# Tuning an antibody against a universal stress protein

The target, from the universal stress protein family of Bacillaceae: MFKRILLASDGSEHAAKATEKAVQLAQLTENSFIQVIYAVEGDSRLKSLSRDEERESRIHTTDEILKQGNVEYEITFMHGDAAKTVIQFANQNSFDLVVIGSRGLNPVKGMLLGSVSSKIAQQVTIPVLIVK

The starting antibody Fv: VH: EVQLVESGGGLVQPGGSLRLSCAASGFKIRRYEMHWVRQAPGKGLEWVGLIYPVVGLAIYDPKFQDRATISADNSKNTAYLQMNSLRAEDTAVYYCARFFFSPFDYWGQGTLVTVSS VL: DIQMTQSPSSLSASVGDRVTITCRASRDIYNELNWYQQKPGKAPKVLIYYADNLEEGVPSRFSGSGSGTDYTLTISSLQPEDFATYYCLQYSSYPFTFGQGTKVEIK

In silico complex, binder last:
Amino acid sequence: MFKRILLASDGSEHAAKATEKAVQLAQLTENSFIQVIYAVEGDSRLKSLSRDEERESRIHTTDEILKQGNVEYEITFMHGDAAKTVIQFANQNSFDLVVIGSRGLNPVKGMLLGSVSSKIAQQVTIPVLIVK
Amino acid sequence: EVQLVESGGGLVQPGGSLRLSCAASGFKIRRYEMHWVRQAPGKGLEWVGLIYPVVGLAIYDPKFQDRATISADNSKNTAYLQMNSLRAEDTAVYYCARFFFSPFDYWGQGTLVTVSS
Amino acid sequence: DIQMTQSPSSLSASVGDRVTITCRASRDIYNELNWYQQKPGKAPKVLIYYADNLEEGVPSRFSGSGSGTDYTLTISSLQPEDFATYYCLQYSSYPFTFGQGTKVEIK
């Protein structure tokens, strides 16, 4: 089934739904693993908190969902080009699935997908699950 | 107990090459961005580039892109800066630094590269 | 590339003086600017992050302000340990760019 899942998260509500779905899919297979790419740049609350509070509170929702799902995972933090990183990682490694939300924190009215989600869907060469 | 230690600096002839190392302890580099910043003696700070060690993706200041390679070995928890075609103006202290939510929460102490004939 | 114009390049001041250092970006950087202090032979140390947030452990005499393209570091009452070189850094877009620095010297 899906044994190695790549999850992109920016801490948004859409990302939380994507995380829940990734956990559900990972639970269907023994010894599954979720690699998370966590984009830190997209949330103005993150930019204004102290570093100590930031380190402990920033990933709370994503990390809590993964912990409660009792799945193997690792979270990597990044500032910058999340789409390029996710695309390169998915296409150069042995992942079975990419899971992403349809939109980030600042959705564009009238758009079906955010710019990051659209780029990932176009350029990733393995299955992509977009969670609404 | 986060620590970054640069090494590999020294005297190099013009046109030569050098590989700098940034050994990290107290955290896994694959979970963060690792950056390189340099400073020529008596001069200001200059950003060289970064790596996302989890995927091996590097981003450079265009000034260095033809001559610099940033890489990482996650099993050694070490980032690298390779500089080729060195010139006198590349003489500098080279720092590595960790990016988390803003630049930079941890810096190494730097390693000096001197390019002289 | 975003150019950062920092001024002054140097200044002389006495203990107790109010010191103001400015950085101007060539375009909007959306408060993605940090201020650093550097003493000779040492790595830079962050003072202010995201334009106006004081780093933990940094004395309250340091403050940052500004928005858009214009940003300011203020030292309200200069102390002997504040004689150093100060830099701004924008991280709004790659490449990251520093101001050229401001050397604060004792009068």

The site spans a target strand, E74 to H79, and its surroundings: a helix carrying R51, R55 and R58, another carrying T85 and F89, and a loop around K47. Antibody residues are marked VH or VL, unmarked residues belong to the target, and numbering runs sequentially along each chain.

All structures and outcomes here are computed, with no experiment behind them. Each candidate is made from, and compared with, the best design so far, called the template.

## 1. VH Y32W + VL Y49F

Problem: Is the VH Y32W + VL Y49F candidate predicted to bind more strongly or more weakly than the template?

Solution: Far more weakly, in the prediction. VH Y32 rests on F77, while VL Y49 only grazes the stretch around R51. The candidate cannot be placed reliably, so its contacts are unknown, and neither swap can be blamed alone.

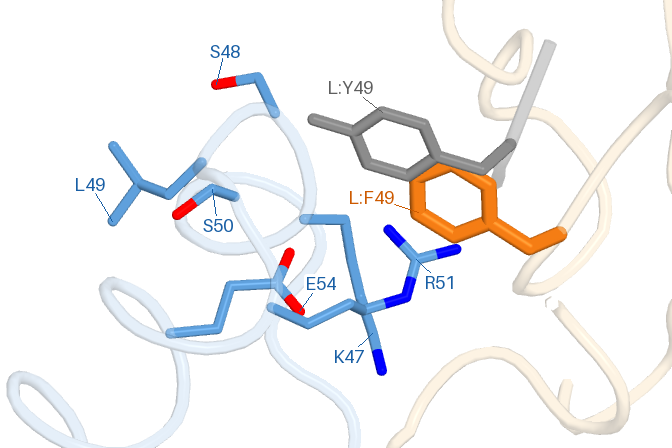
VL Y49F near target K47 to R51 and E54, with the old side chain gray, the new one orange and target residues blue. Dashes in these pictures mark polar contacts in a single prediction; the text goes by what most predictions agree on, which may be fewer bonds.

## 2. VH E33D

Problem: Suppose VH E33D were present. Would predicted binding be poorer?

Solution: Yes, poorer. Aspartate keeps the hydrogen bond to the H79 backbone but loses glutamate's packing against M78 and H79. The extra methylene probably supplies useful contact with the strand.

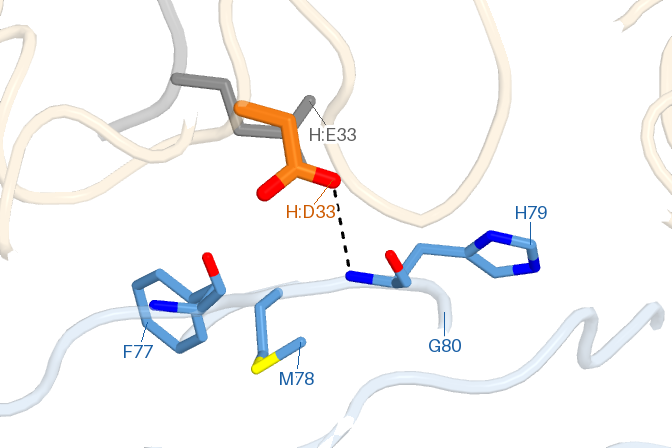
VH E33D beside target F77, M78, H79 and G80.

## 3. VH R31F

Problem: Would trading the template for the VH R31F candidate improve our hit?

Solution: No, a large setback is predicted. VH R31 lies against E74, hydrogen-bonds to the I75 backbone and pairs its own backbone with that of F77. No trustworthy pose emerges with phenylalanine, perhaps because its ring cannot replace arginine's side-chain hydrogen bonding.

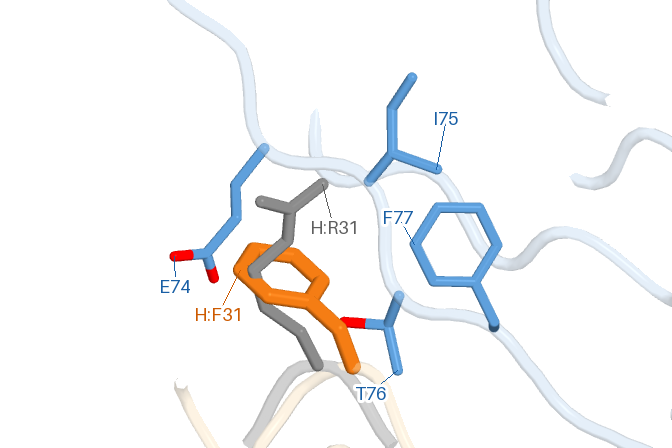
VH R31F laid onto the template's pose, beside target E74 to F77.

## 4. VL Y50L

Problem: What is VL Y50L likely to do to binding?

Solution: Likely nothing, so the template stays. Tyrosine leans on K47, whereas leucine meets G42. Elsewhere, VH R98 no longer sits near the like-charged R55, without evident net benefit. This loop contact does not seem to require an aromatic ring.

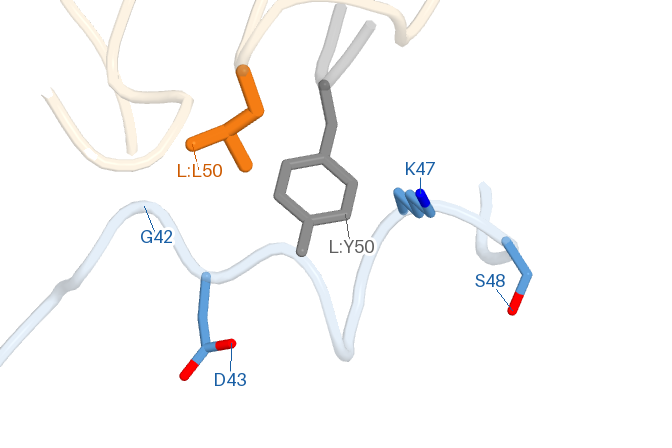
VL Y50L near target G42, D43, K47 and S48.

## 5. VH F101H

Problem: What would you expect from applying VH F101H?

Solution: Expect weaker binding. This CDR-H3 phenylalanine nestles among V40, E54, R55 and R58. Histidine keeps only R55 of these and picks up L46. A smaller, more polar ring probably covers valine and the aliphatic stems of the charged residues less well.

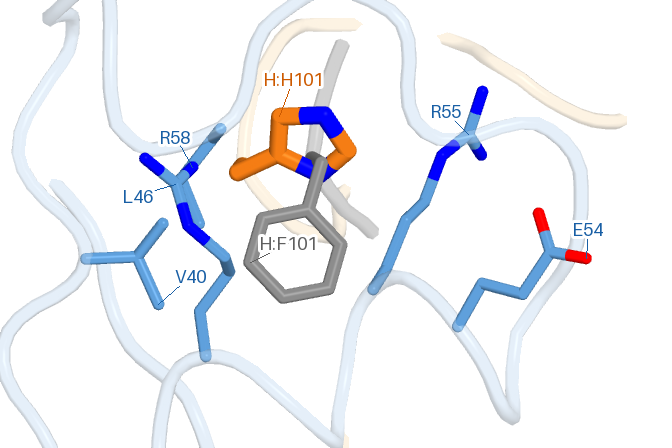
VH F101H among target V40, L46, E54, R55 and R58.

## 6. VH S102E

Problem: Is VH S102E likely to hurt the interaction?

Solution: No, it is predicted to help. Serine hardly reaches R51, but glutamate forms a salt bridge with it, and neighboring VH F101 gains contact with F77. A longer, negative side chain plausibly suits this arginine-rich helix. The swap joins the template.

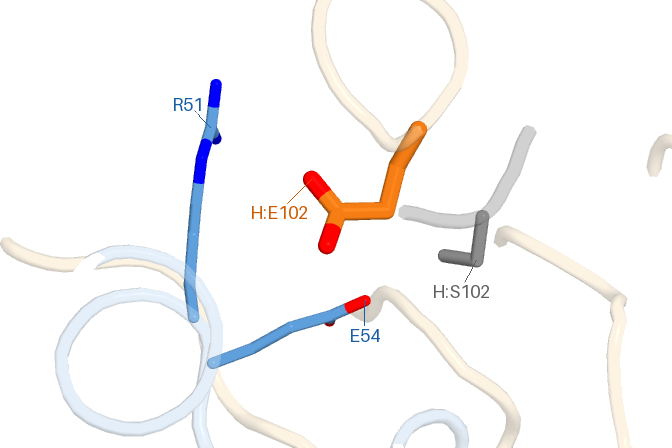
VH S102E beside target R51 and E54.

## 7. VH K28N + VL Y49M

Problem: Is the VH K28N + VL Y49M candidate a stronger or weaker binder than the template?

Solution: Weaker, as modelled. VH K28 brushes E74, while asparagine makes no lasting contact. VL position 49 packs against R51 as either tyrosine or methionine, and VH F101 loses F77. Removing a positive charge near E74 or a ring beside R51 could matter, but the effects cannot be separated.

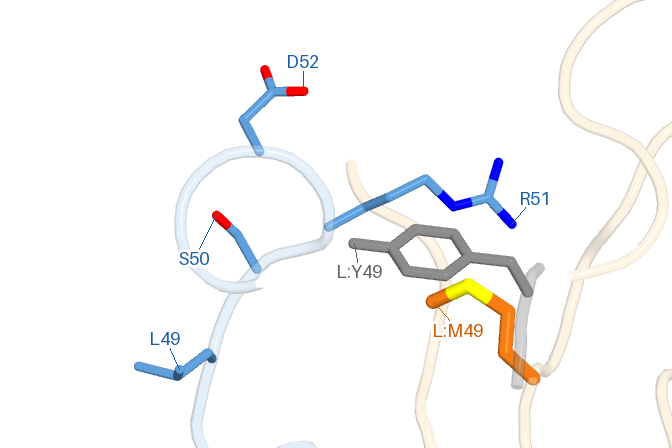
VL Y49M near target L49, S50, R51 and D52.

## 8. VH F104Y + VL Y94D

Problem: Suppose VH F104Y + VL Y94D were present. Would the antibody become a poorer binder?

Solution: No, a better one by prediction, and both swaps enter the template. VL Y94 only skims H79 and G80, whereas aspartate hydrogen-bonds to H79. VH position 104 goes from no steady contact to a light touch on R51.

Elsewhere, VH E33 gains a hydrogen bond to H79, VH F100 reaches I59, VL Y50 meets D43, and VH R98 is no longer close to R55. In exchange, VH F101 loses F77 and VL Y91 loses a backbone hydrogen bond to H79. Better polar pairing around H79 may explain the gain, though neither swap is tested alone.

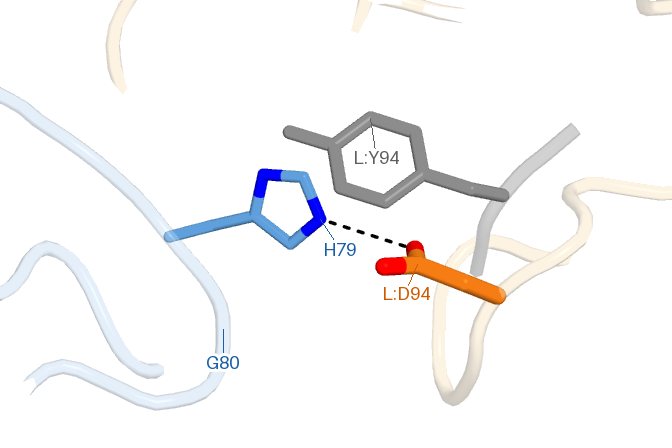
VL Y94D beside target H79 and G80.

## 9. VH F100W

Problem: Would replacing the template with the VH F100W candidate be an improvement?

Solution: No, the prediction is a major setback. VH F100 fits against R55, I59 and F77 and makes a backbone hydrogen bond to R55. Tryptophan loses that bond and the I59 contact. VH F101 also loses I59, VH V55 trades T85 for N93, and VH R98 again approaches R55. The larger ring probably fits poorly between helix and strand.

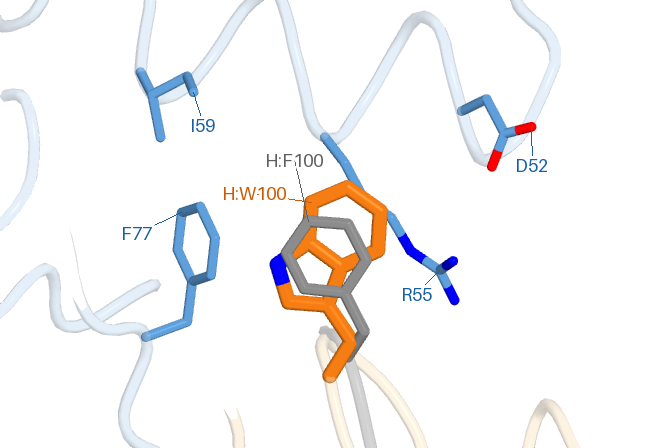
VH F100W among target D52, R55, I59 and F77.

## 10. VH D105N

Problem: What is VH D105N likely to do to binding?

Solution: It is predicted to diminish it greatly. Aspartate forms a salt bridge with R55, while the similarly sized but neutral asparagine finds no stable partner. The antibody shifts, bringing VH Y52 and VH L57 onto F89, while VH Y52 and VH F99 lose contacts with H79. The charge appears to help anchor the whole pose.

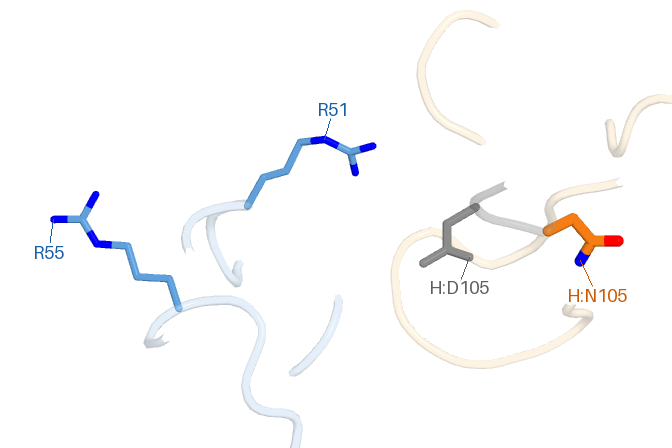
VH D105N near target R51 and R55.

## 11. VH R30S

Problem: What would you expect if the antibody carried VH R30S?

Solution: Expect much weaker binding. Arginine lies along E74 and forms a salt bridge with it. Serine offers E74 only a hydrogen bond, although the backbone bond to T76 survives. VH F100 also loses I59. A short polar group apparently cannot replace arginine's charge and reach.

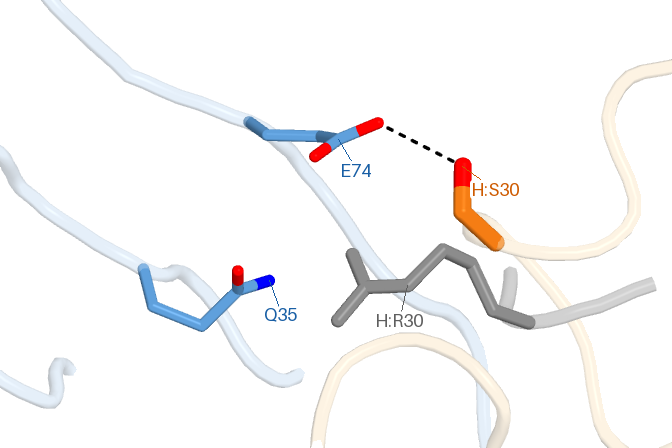
VH R30S beside target Q35 and E74.

## 12. VH D105E + VL E56T

Problem: Is VH D105E + VL E56T likely to hurt the interaction?

Solution: Yes, it is predicted to hurt badly. VH E105 keeps the negative charge but loses the R55 salt bridge, and VL T56 gives up a faint contact with S50. The pose shifts: CDR-H2 gains contacts around F89, but hydrogen bonds from VH R30 to T76 and VH Y52 to H79 disappear. The resemblance to candidate 10 suggests that length matters at VH position 105, though the VL swap may contribute.

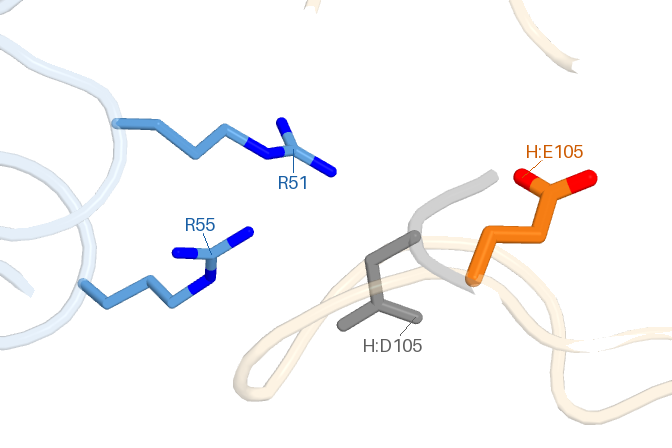
VH D105E near target R51 and R55.

## 13. VH Y52I

Problem: Is the VH Y52I candidate a stronger or weaker binder than the template?

Solution: Stronger, as computed, and it becomes the template. Isoleucine keeps the packing against M78 but gives up tyrosine's hydrogen bond to the H79 backbone, and VH F101 loses Y38. Meanwhile, VH V55 gains contact with Q88 and a backbone hydrogen bond to Q92, and VH L57 meets T85. The smaller side chain may let CDR-H2 settle against that helix, outweighing the losses.

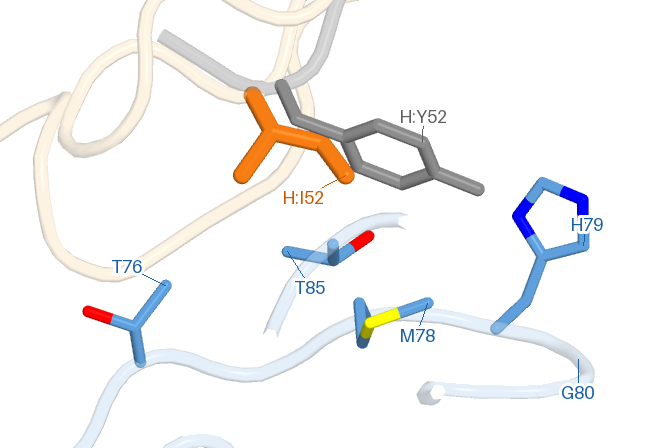
VH Y52I among target T76, M78, H79, G80 and T85.

## 14. VH F99Y

Problem: Suppose VH F99Y were present. Would binding suffer?

Solution: No, it is predicted to be about as good as before, and the template stays. Both rings rest on H79, and the added hydroxyl gains no hydrogen bond to the target. VH F101 exchanges V40 for Y38, apparently an even trade.

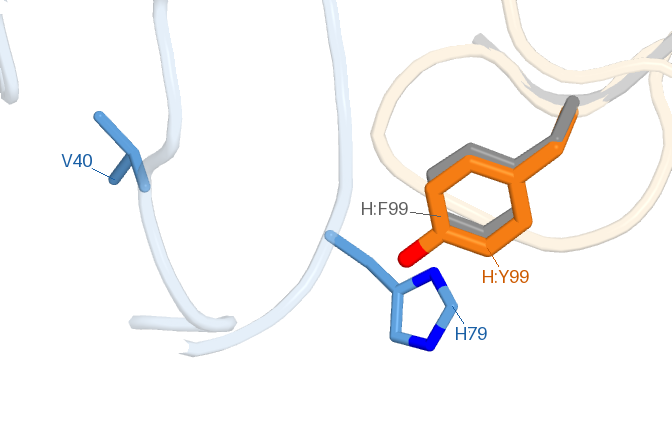
VH F99Y beside target V40 and H79.

## What this target wants

The best design is candidate 13, carrying VH Y52I + VH S102E + VH F104Y + VL Y94D. It is predicted to bind far better than the start, with a confidently modelled interface.

Its sequence: VH: EVQLVESGGGLVQPGGSLRLSCAASGFKIRRYEMHWVRQAPGKGLEWVGLIIPVVGLAIYDPKFQDRATISADNSKNTAYLQMNSLRAEDTAVYYCARFFFEPYDYWGQGTLVTVSS VL: DIQMTQSPSSLSASVGDRVTITCRASRDIYNELNWYQQKPGKAPKVLIYYADNLEEGVPSRFSGSGSGTDYTLTISSLQPEDFATYYCLQYSSDPFTFGQGTKVEIK

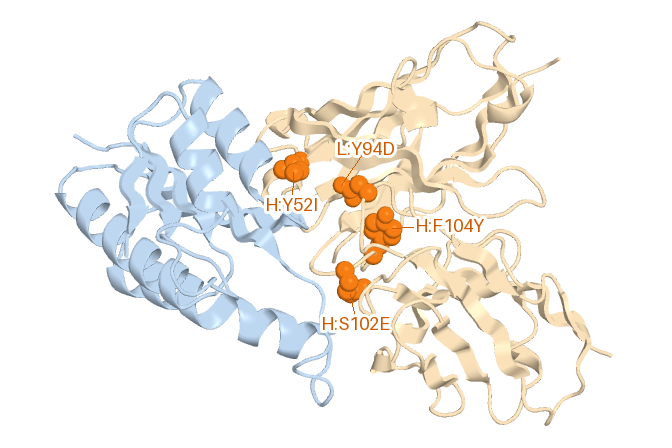
The whole final complex, with the target pale blue, the antibody pale orange and side chains that differ from the start as orange spheres.

The predictions favor matching charges at two places. Near E74, they favor the long, basic VH R30 and VH R31, which also hydrogen-bond along the strand. Opposite R51 and R55, they favor acids: VH D105 and VH E102, alongside the untested VL E55.

Between these anchors, they favor phenylalanine at VH positions 100 and 101, covering R55, I59 and F77. H79 accepts either phenylalanine or tyrosine at VH position 99 and takes hydrogen bonds from VH E33 and VL D94, the latter tested only with VH F104Y. Against M78, the compact, hydrophobic VH I52 is preferred to tyrosine, while VL position 50 tolerates leucine.

The predictions argue against removing the charge at VH positions 30, 31 or 105, shortening VH E33, enlarging VH F100 or putting histidine in place of VH F101. Lengthening VH D105 and replacing VH Y32 or VL Y49 also look risky, although that evidence comes only from paired swaps.